# Tuning a minibinder against a RusA family nuclease

The starting design is an 85-residue helical minibinder set against a RusA family crossover junction endodeoxyribonuclease from Hyphomicrobiales. All structures and outcomes here come from computation, not from experiment.

Target sequence: MLDRLEPQGPAVGRKRDPIECELPFEYWVFGRPVSYRNEEEERPPGYPRWRAKVKSAAAEVADDLSKGRGFVLTTALVEVRVHWLSGDPTDETQPDLDNVLKPLLDALVKLVIDDDRQVHRLIAEKGSINAMPEELAHIKDEIVDDDRFVRDGEVTVVRVFELEWGVIA

Starting binder: LGEVSEYNRESLLALKEVAKKVKHPMSVRNFVEAYADDLIEDPKVKKFLLDEFFRIDKELSGKRELTVEDLYEIVDKVVDKILNQ

Folding the sequences together gives this model.
């Protein structure tokens, strides 16, 4: 029994106003992604830990953005951009790009988007931390100065944008 | 619920670690929808986990937001119940 759950009188008169998820939404996670191919019968060791690490990274951003005010998912159609950055993106021991995307997208569901069917455009790339795309310049120093990057040598940046129909057509 | 596989043990431990990092009050239902449904894949383990979460939620007389400490305590106890059966 959870003794700490005795009624303490919830702050009934202080309900938090929800904040709609404002786009763009960005998170990043350090470490080499754990790959999984749908044709394989069993998940690899460490896959649950990787999924949880990814989910935690996204959740931390969502928590910060909410500032304790509750958070409402976006219902917009979205474009997701994935940037998997390392010191040497030609490293033959890296998994294939298409086998590392599912945990990154799953992390958004019920946290930023309501349903993965909202993702109408997905752009994913491997890259070098030493030649970071210009669109990531705003987070470069925060990433390269992080002890976790120094330790792990890889980071995956996930960015979620509202998708405007006129641009796609 | 039979003996829990190593993969499922790893998943349950990961869920507990995620719960430690939650910094915003939420209901049991919100935690289930945002975290547990995603992180626990095995249908039998998931069903047992969710049944325990919703049993506890009913004892709390509804879907009241929990403090982060109360939520973690619930997750910790439910996970431990599954792992120590």
């Amino acid at each position: 029994m959870l003794d700490r759950l005795e009624p303490q009188g919830p702050a009934v008169g202080r309900k938090r106003d929800p904040i709609e998820c404002e786009l763009p939404f960005e998170y990043w996670v350090f470490g080499r992604p754990v790959s999984y191919r749908n044709e394989e019968e069993e998940r690899p060791p460490g896959y649950p830990r990787w999924r949880a690490k990814v989910k935690s990274a996204a959740a931390e951003v969502a928590d910060d953005l909410s500032k304790g005010r509750g958070f409402v998912l976006t219902t917009a159609l979205v474009e997701v951009r994935v940037h998997w950055l390392s010191g040497d993106p030609t490293d033959e021991t890296q998994p294939d790009l298409d086998n590392v995307l599912k945990p990154l997208l799953d992390a958004l569901v019920k946290l930023v988007i309501d349903d993965d069917r909202q993702v109408h455009r997905l752009i994913a790339e491997k890259g070098s931390i030493n030649a970071m795309p210009e669109e990531l310049a705003h987070i470069k120093d925060e990433i390269v100065d992080d002890d976790r990057f120094v330790r792990d040598g890889e980071v995956t940046v996930v960015r979620v944008f509202e998708l405007e129909w006129g641009v796609i057509a | 619920l039979g003996e829990v596989s190593e993969y499922n043990r790893e998943s349950l431990l990961a869920l507990k670690e995620v719960a430690k990092k939650v910094k915003h009050p939420m209901s049991v239902r919100n935690f289930v929808e945002a975290y547990a449904d995603d992180l626990i894949e095995d249908p039998k383990v998931k069903k047992f986990l969710l049944d325990e979460f919703f049993r506890i939620d009913k004892e709390l007389s509804g879907k009241r937001e929990l403090t982060v400490e109360d939520l973690y305590e619930i997750v910790d106890k439910v996970v431990d119940k599954i792992l120590n059966q």

The binder's first two helices lie along a helical stretch of the target. From helix 1, Tyr7, Glu10 and Ser11 gather around the target's Pro48, and Val18 rests on its Ala52. In the following loop, Lys23 pairs with the target's Glu60 while His24 leans on its Asp63 and Gly68. Helix 2 and the loop after it face the target's Arg43, Arg51 and Lys55.

Each variant carries one mutation and is compared with the reference, the best design up to that point.

## 1. E41D

The binder's Glu41, just past helix 2, forms salt bridges with the target's Arg43 and Arg51 and lies against Arg51. Where does the E41D variant land relative to the reference?

Prediction: Above it, so E41D is carried forward.

Asp41 keeps both salt bridges. The binder shifts, its His24 gaining a hydrogen bond to the target's Asp63 and its Asp38 losing a salt bridge to Arg51. A shorter acid may supply the same charge with less flexibility to give up on binding.

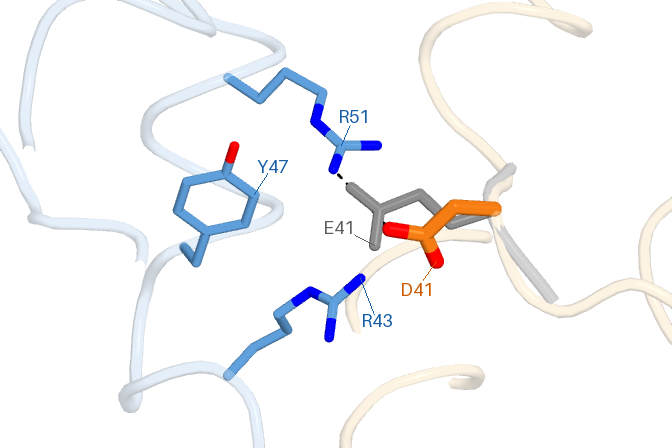
E41D beside the target's Arg43, Tyr47 and Arg51, with the old side chain gray, the new one orange and target residues blue. Only one of the repeated predictions is pictured each time, with dashes for its possible hydrogen bonds; the text follows the consensus of the predictions, so the two can differ.

## 2. A14I

Ala14, in the binder's helix 1, only grazes the target's Pro48 and Ala52. If we swap in isoleucine, does the binder hold on any differently?

Prediction: Yes, it loses a great deal of hold.

Ile14 presses on the target's Pro48 and Arg49, but the binder moves, parting its Val18 from Ala52 and its Asp41 from Arg51. The branched side chain probably wedges the helices apart.

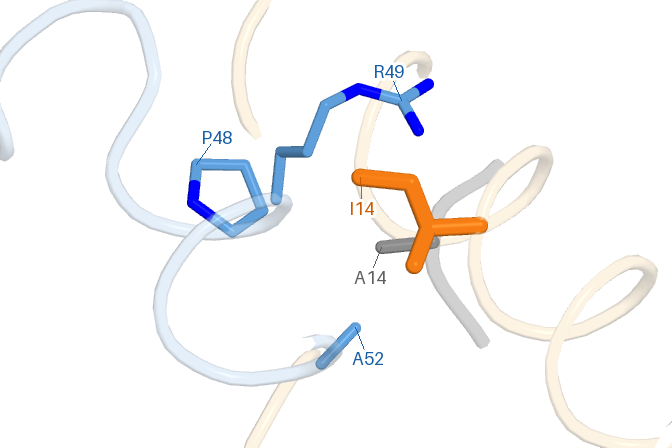
A14I with the target's Pro48, Arg49 and Ala52.

## 3. A34Y

The binder's Ala34, in helix 2, hydrogen-bonds through its backbone to the target's Lys55. Could A34Y weaken the interaction?

Prediction: Yes, it likely does.

Tyr34 keeps that bond and reaches the target's Phe71, and new salt bridges appear elsewhere as the binder shifts. These gains do not explain the decline, though accommodating a large ring may compromise the overall fit.

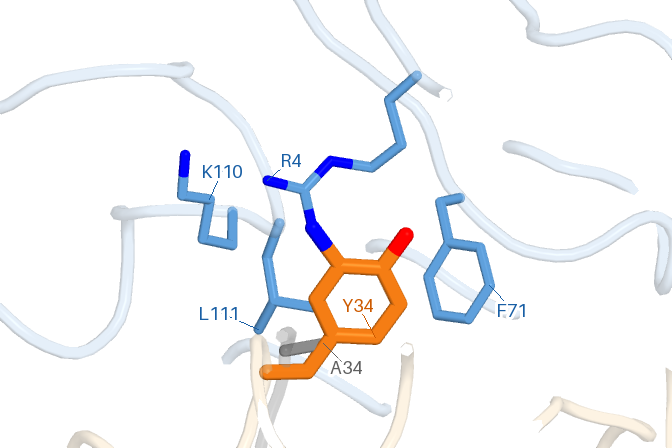
A34Y with the target's Arg4, Phe71, Lys110 and Leu111.

## 4. E59R

Glu59, in the binder's helix 3, has no lasting contact with the target. Would the E59R variant bind better or worse than the reference?

Prediction: Neither; about the same, and the reference stays.

Arg59 brushes the target's Pro7 and Gln8. Elsewhere, the binder's Met26 meets Phe71 and its Glu73 pairs with Arg4, to no net benefit. Position 59 seems too peripheral for its charge to matter.

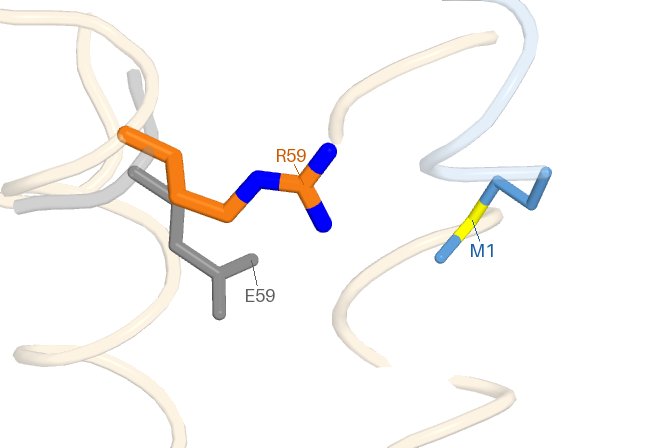
E59R with the target's Met1.

## 5. K21E

Lys21, late in the binder's helix 1, makes slight contact with the target's Ser56. With glutamate there, would the binder hold on more firmly?

Prediction: No, less firmly.

Glu21 hydrogen-bonds to Ser56, and the binder shifts. The target's Glu60 sits one helical turn from that serine, so repulsion between the acids may outweigh the new bond.

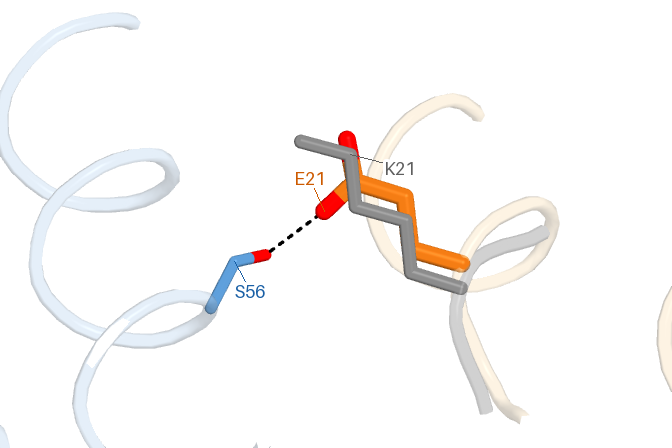
K21E with the target's Ser56.

## 6. D41F

The binder's Asp41 bridges the target's Arg43 and Arg51. How does the D41F variant place against the reference?

Prediction: Far below it.

Phe41 lies against the target's Arg43, Tyr47 and Arg51, but cannot form salt bridges. The binder moves, and although its Asp38 regains Arg51, it loses Lys55, while His24 loses its bond to Asp63. Since both acids do better here, this arginine-rich corner appears to need negative charge more than nonpolar surface.

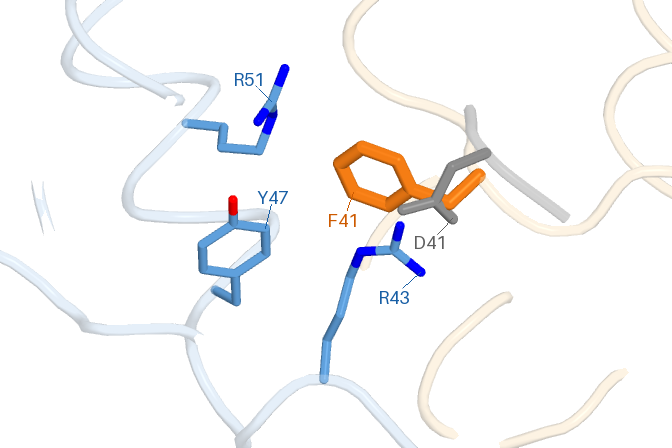
D41F with the target's Arg43, Tyr47 and Arg51.

## 7. K23E

In the reference, the binder's loop residue Lys23 only skims the target's Glu60 and Asp63. Does swapping in glutamate change the binder's grip?

Prediction: Yes, the grip loosens.

Glu23 puts a negative charge near the target's Asp63, and the binder's Asp38 loses its backbone hydrogen bond to Arg51. Repulsion is the likely cause: charges act at a distance, so even a lightly touching residue can matter.

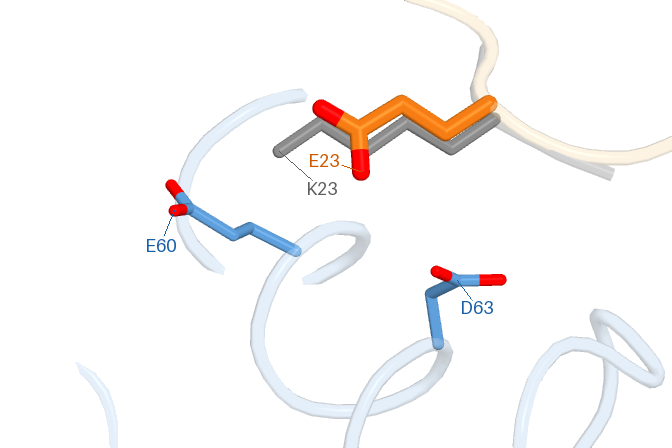
K23E with the target's Glu60 and Asp63.

## 8. E10R

Glu10, in the binder's helix 1, rests on the target's Pro48 and forms a salt bridge with its Arg49. Might E10R weaken the interaction?

Prediction: Yes, and probably by a lot.

The variant cannot be placed on the target reliably, so its contacts are unknown. Plausibly, setting one arginine opposite another turns an attraction into a repulsion.

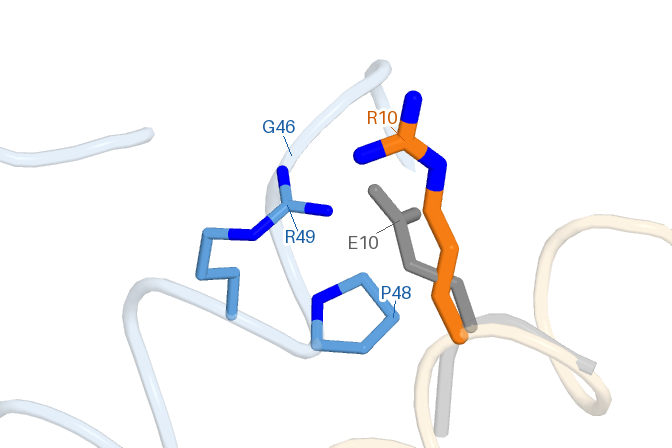
E10R laid onto the earlier design's pose, with the target's Gly46, Pro48 and Arg49.

## 9. A14V

The binder's Ala14 still sits just within reach of the target's Pro48 and Ala52. Would valine, smaller than isoleucine, bind better or worse than the reference?

Prediction: Much worse.

Val14 contacts the target's Arg49 and the binder shifts. Its Glu17 and Asp38 gain salt bridges, but Tyr35 leaves Ala59, and Arg51 loses its bonds to Asp41 and the Asp38 backbone. Valine and isoleucine both branch next to the backbone and suit helices less than alanine does, so crowding and helix strain may each contribute.

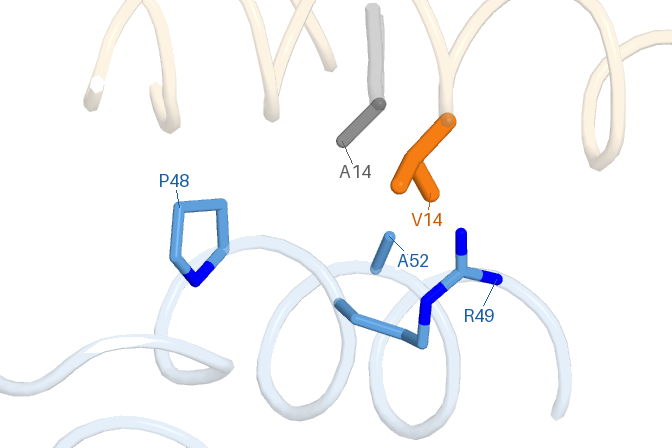
A14V with the target's Pro48, Arg49 and Ala52.

## 10. L39N

Leu39, at the end of the binder's helix 2, nestles against the target's Arg51 and Ala52 and makes a backbone hydrogen bond to Arg51. Would L39N give a firmer hold?

Prediction: Yes, far firmer. The mutation joins E41D in the reference.

Asn39 hydrogen-bonds to Arg51 and the binder resettles. Its Glu17 pairs with the target's Arg49, Val18 reaches Ser56 and Lys21 meets Glu60. In exchange, Ser11 eases off Pro48, and Ala34 and Tyr35 let go of Lys55. A compact polar side chain probably suits the arginine better and lets helix 1 find a better seat.

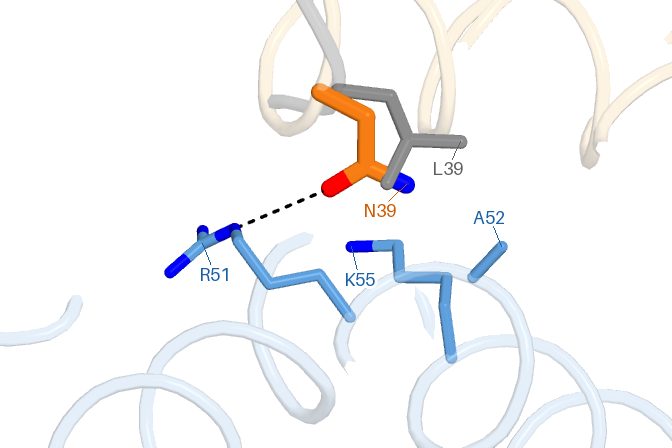
L39N with the target's Arg51, Ala52 and Lys55.

## 11. E17Q

Glu17, in the binder's helix 1, now has a salt bridge to the target's Arg49. Where does the E17Q variant stand relative to the reference?

Prediction: On par, so Glu17 remains.

Gln17 makes no persistent target contact. The lost bridge seems dispensable, perhaps because the binder's Glu10 also pairs with Arg49.

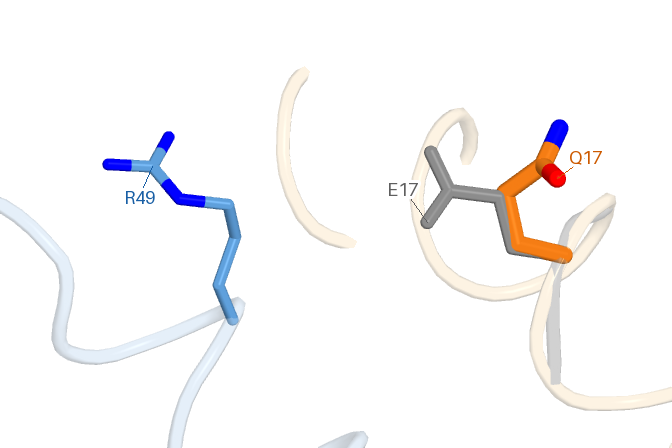
E17Q with the target's Arg49.

## 12. M26L

Met26, near the start of the binder's helix 2, lies on the target's loop residues Arg69 and Gly70. With leucine swapped in, does the binder hold on any differently?

Prediction: Not really, and the reference is unchanged.

Leu26 covers the same two residues. This loop apparently does not depend on methionine's particular shape.

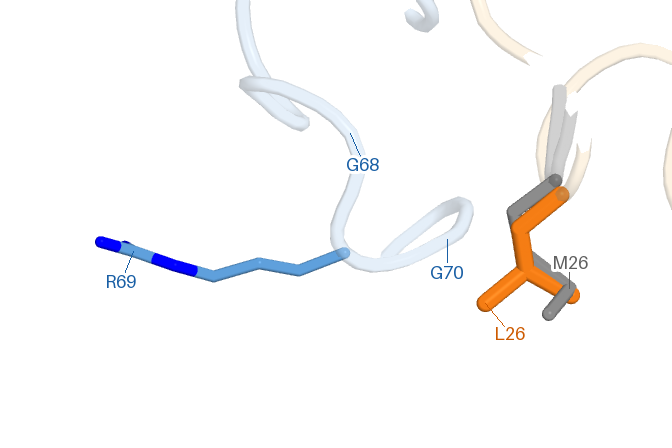
M26L with the target's Gly68, Arg69 and Gly70.

## 13. S11T

Ser11, in the binder's helix 1, now has only a glancing contact with the target's Pro48. Could S11T weaken the interaction?

Prediction: Unlikely; it should stay similar. Serine is kept.

Thr11 touches Pro48 just as lightly. There seems to be room for the added methyl group, but little for it to engage.

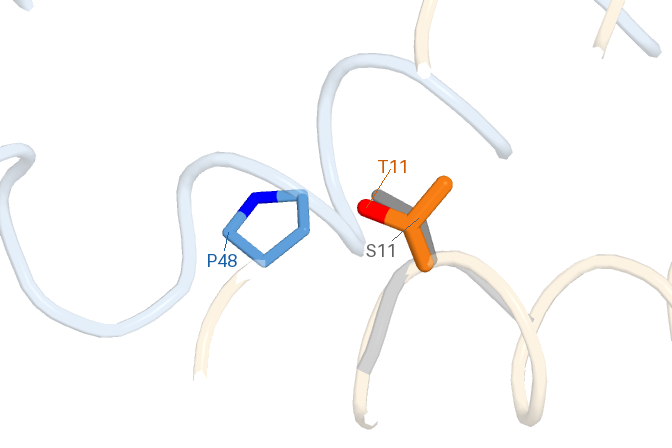
S11T with the target's Pro48.

## 14. K21V

The binder's Lys21 now rests against the target's Glu60. Is the K21V variant a better or worse binder than the reference?

Prediction: Neither, so lysine stays.

Val21 contacts both Ser56 and Glu60. Together with K21E, tested on an earlier reference, this suggests that the position can do without positive charge but is a poor place for an acid.

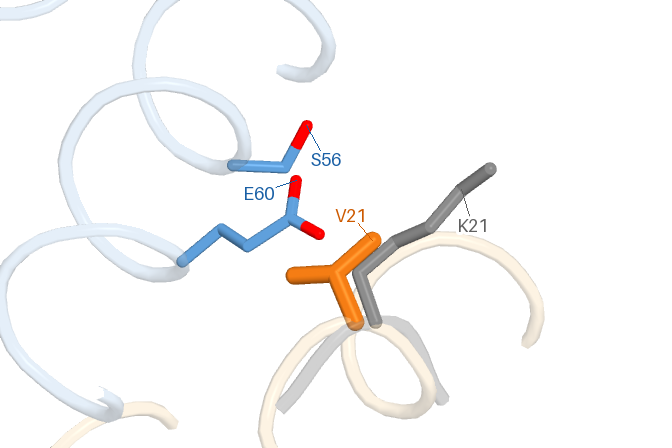
K21V with the target's Ser56 and Glu60.

## 15. H24K

The binder's loop residue His24 hydrogen-bonds to the target's Asp63 and fits against its Lys67 and Gly68. Would lysine make the binder hold on more firmly?

Prediction: No, much less firmly.

No trustworthy binding arrangement emerges, so any explanation is tentative. Lysine could in principle pair with Asp63, but it lacks histidine's compact ring and would bring a full positive charge close to Lys67.

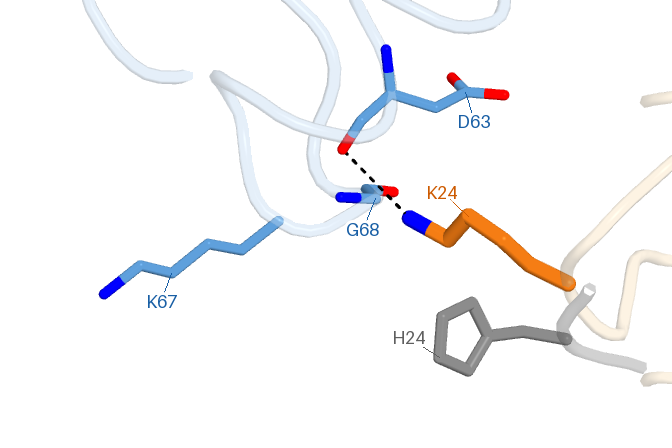
H24K with the target's Asp63, Lys67 and Gly68.

## 16. M26D

The binder's Met26 still covers the target's Arg69 and Gly70. Where does the M26D variant fall relative to the reference?

Prediction: Level with it, and methionine is retained.

Asp26 only brushes the target's Gly68, Arg69 and Gly70. The binder's His24 settles against Asp63 while its Val22 leaves Ala59. With leucine and aspartate both tolerated, close packing at position 26 probably contributes little.

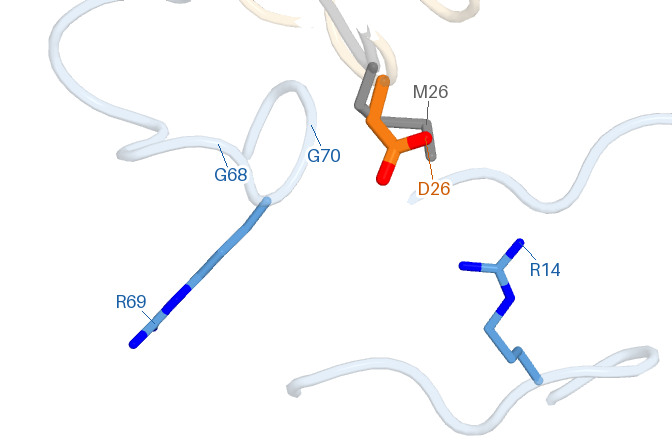
M26D with the target's Arg14, Gly68, Arg69 and Gly70.

## What this target wants

The best design overall combines E41D and L39N. It is predicted to bind far better than the start, with a confidently modelled interface.

Final binder: LGEVSEYNRESLLALKEVAKKVKHPMSVRNFVEAYADDNIDDPKVKKFLLDEFFRIDKELSGKRELTVEDLYEIVDKVVDKILNQ

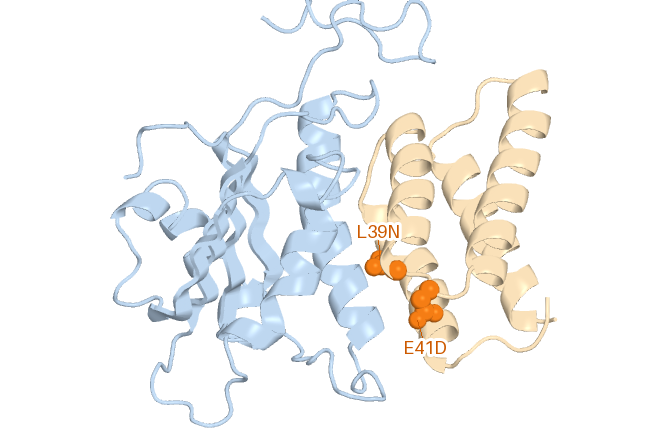
The whole final complex, with the target pale blue, the binder pale orange and the side chains that differ from the start as orange spheres.

Opposite the target's basic patch, the predictions favor short acidic or polar side chains. In the final model, the binder's Asp41 pairs with Arg43, Asn39 hydrogen-bonds to Arg51, and Asp38 bridges Arg51 and Lys55. They also favor keeping the binder's Glu10 beside the target's Arg49, a small alanine at position 14, and His24 against the target's Asp63, Lys67 and Gly68.

Further modelled contacts, not tested by mutation, fill out the interface. The binder's Tyr7 lies on the target's Arg43, Tyr47 and Pro48, its Val18 and Tyr35 meet Ala52, and its Ser27, Asn30 and Phe31 surround Phe71. Binder positions 11, 17, 26 and 59 tolerate the substitutions tried, as position 21 tolerates valine.

The predictions argue against branched side chains at binder position 14, large aromatic rings at 34 or 41, arginine at 10, lysine at 24, and acids at 21 or 23, near the target's Glu60 and Asp63. Extra contact alone earns little here, and the computed results favor side chains that match the local charge and leave the helices room to settle.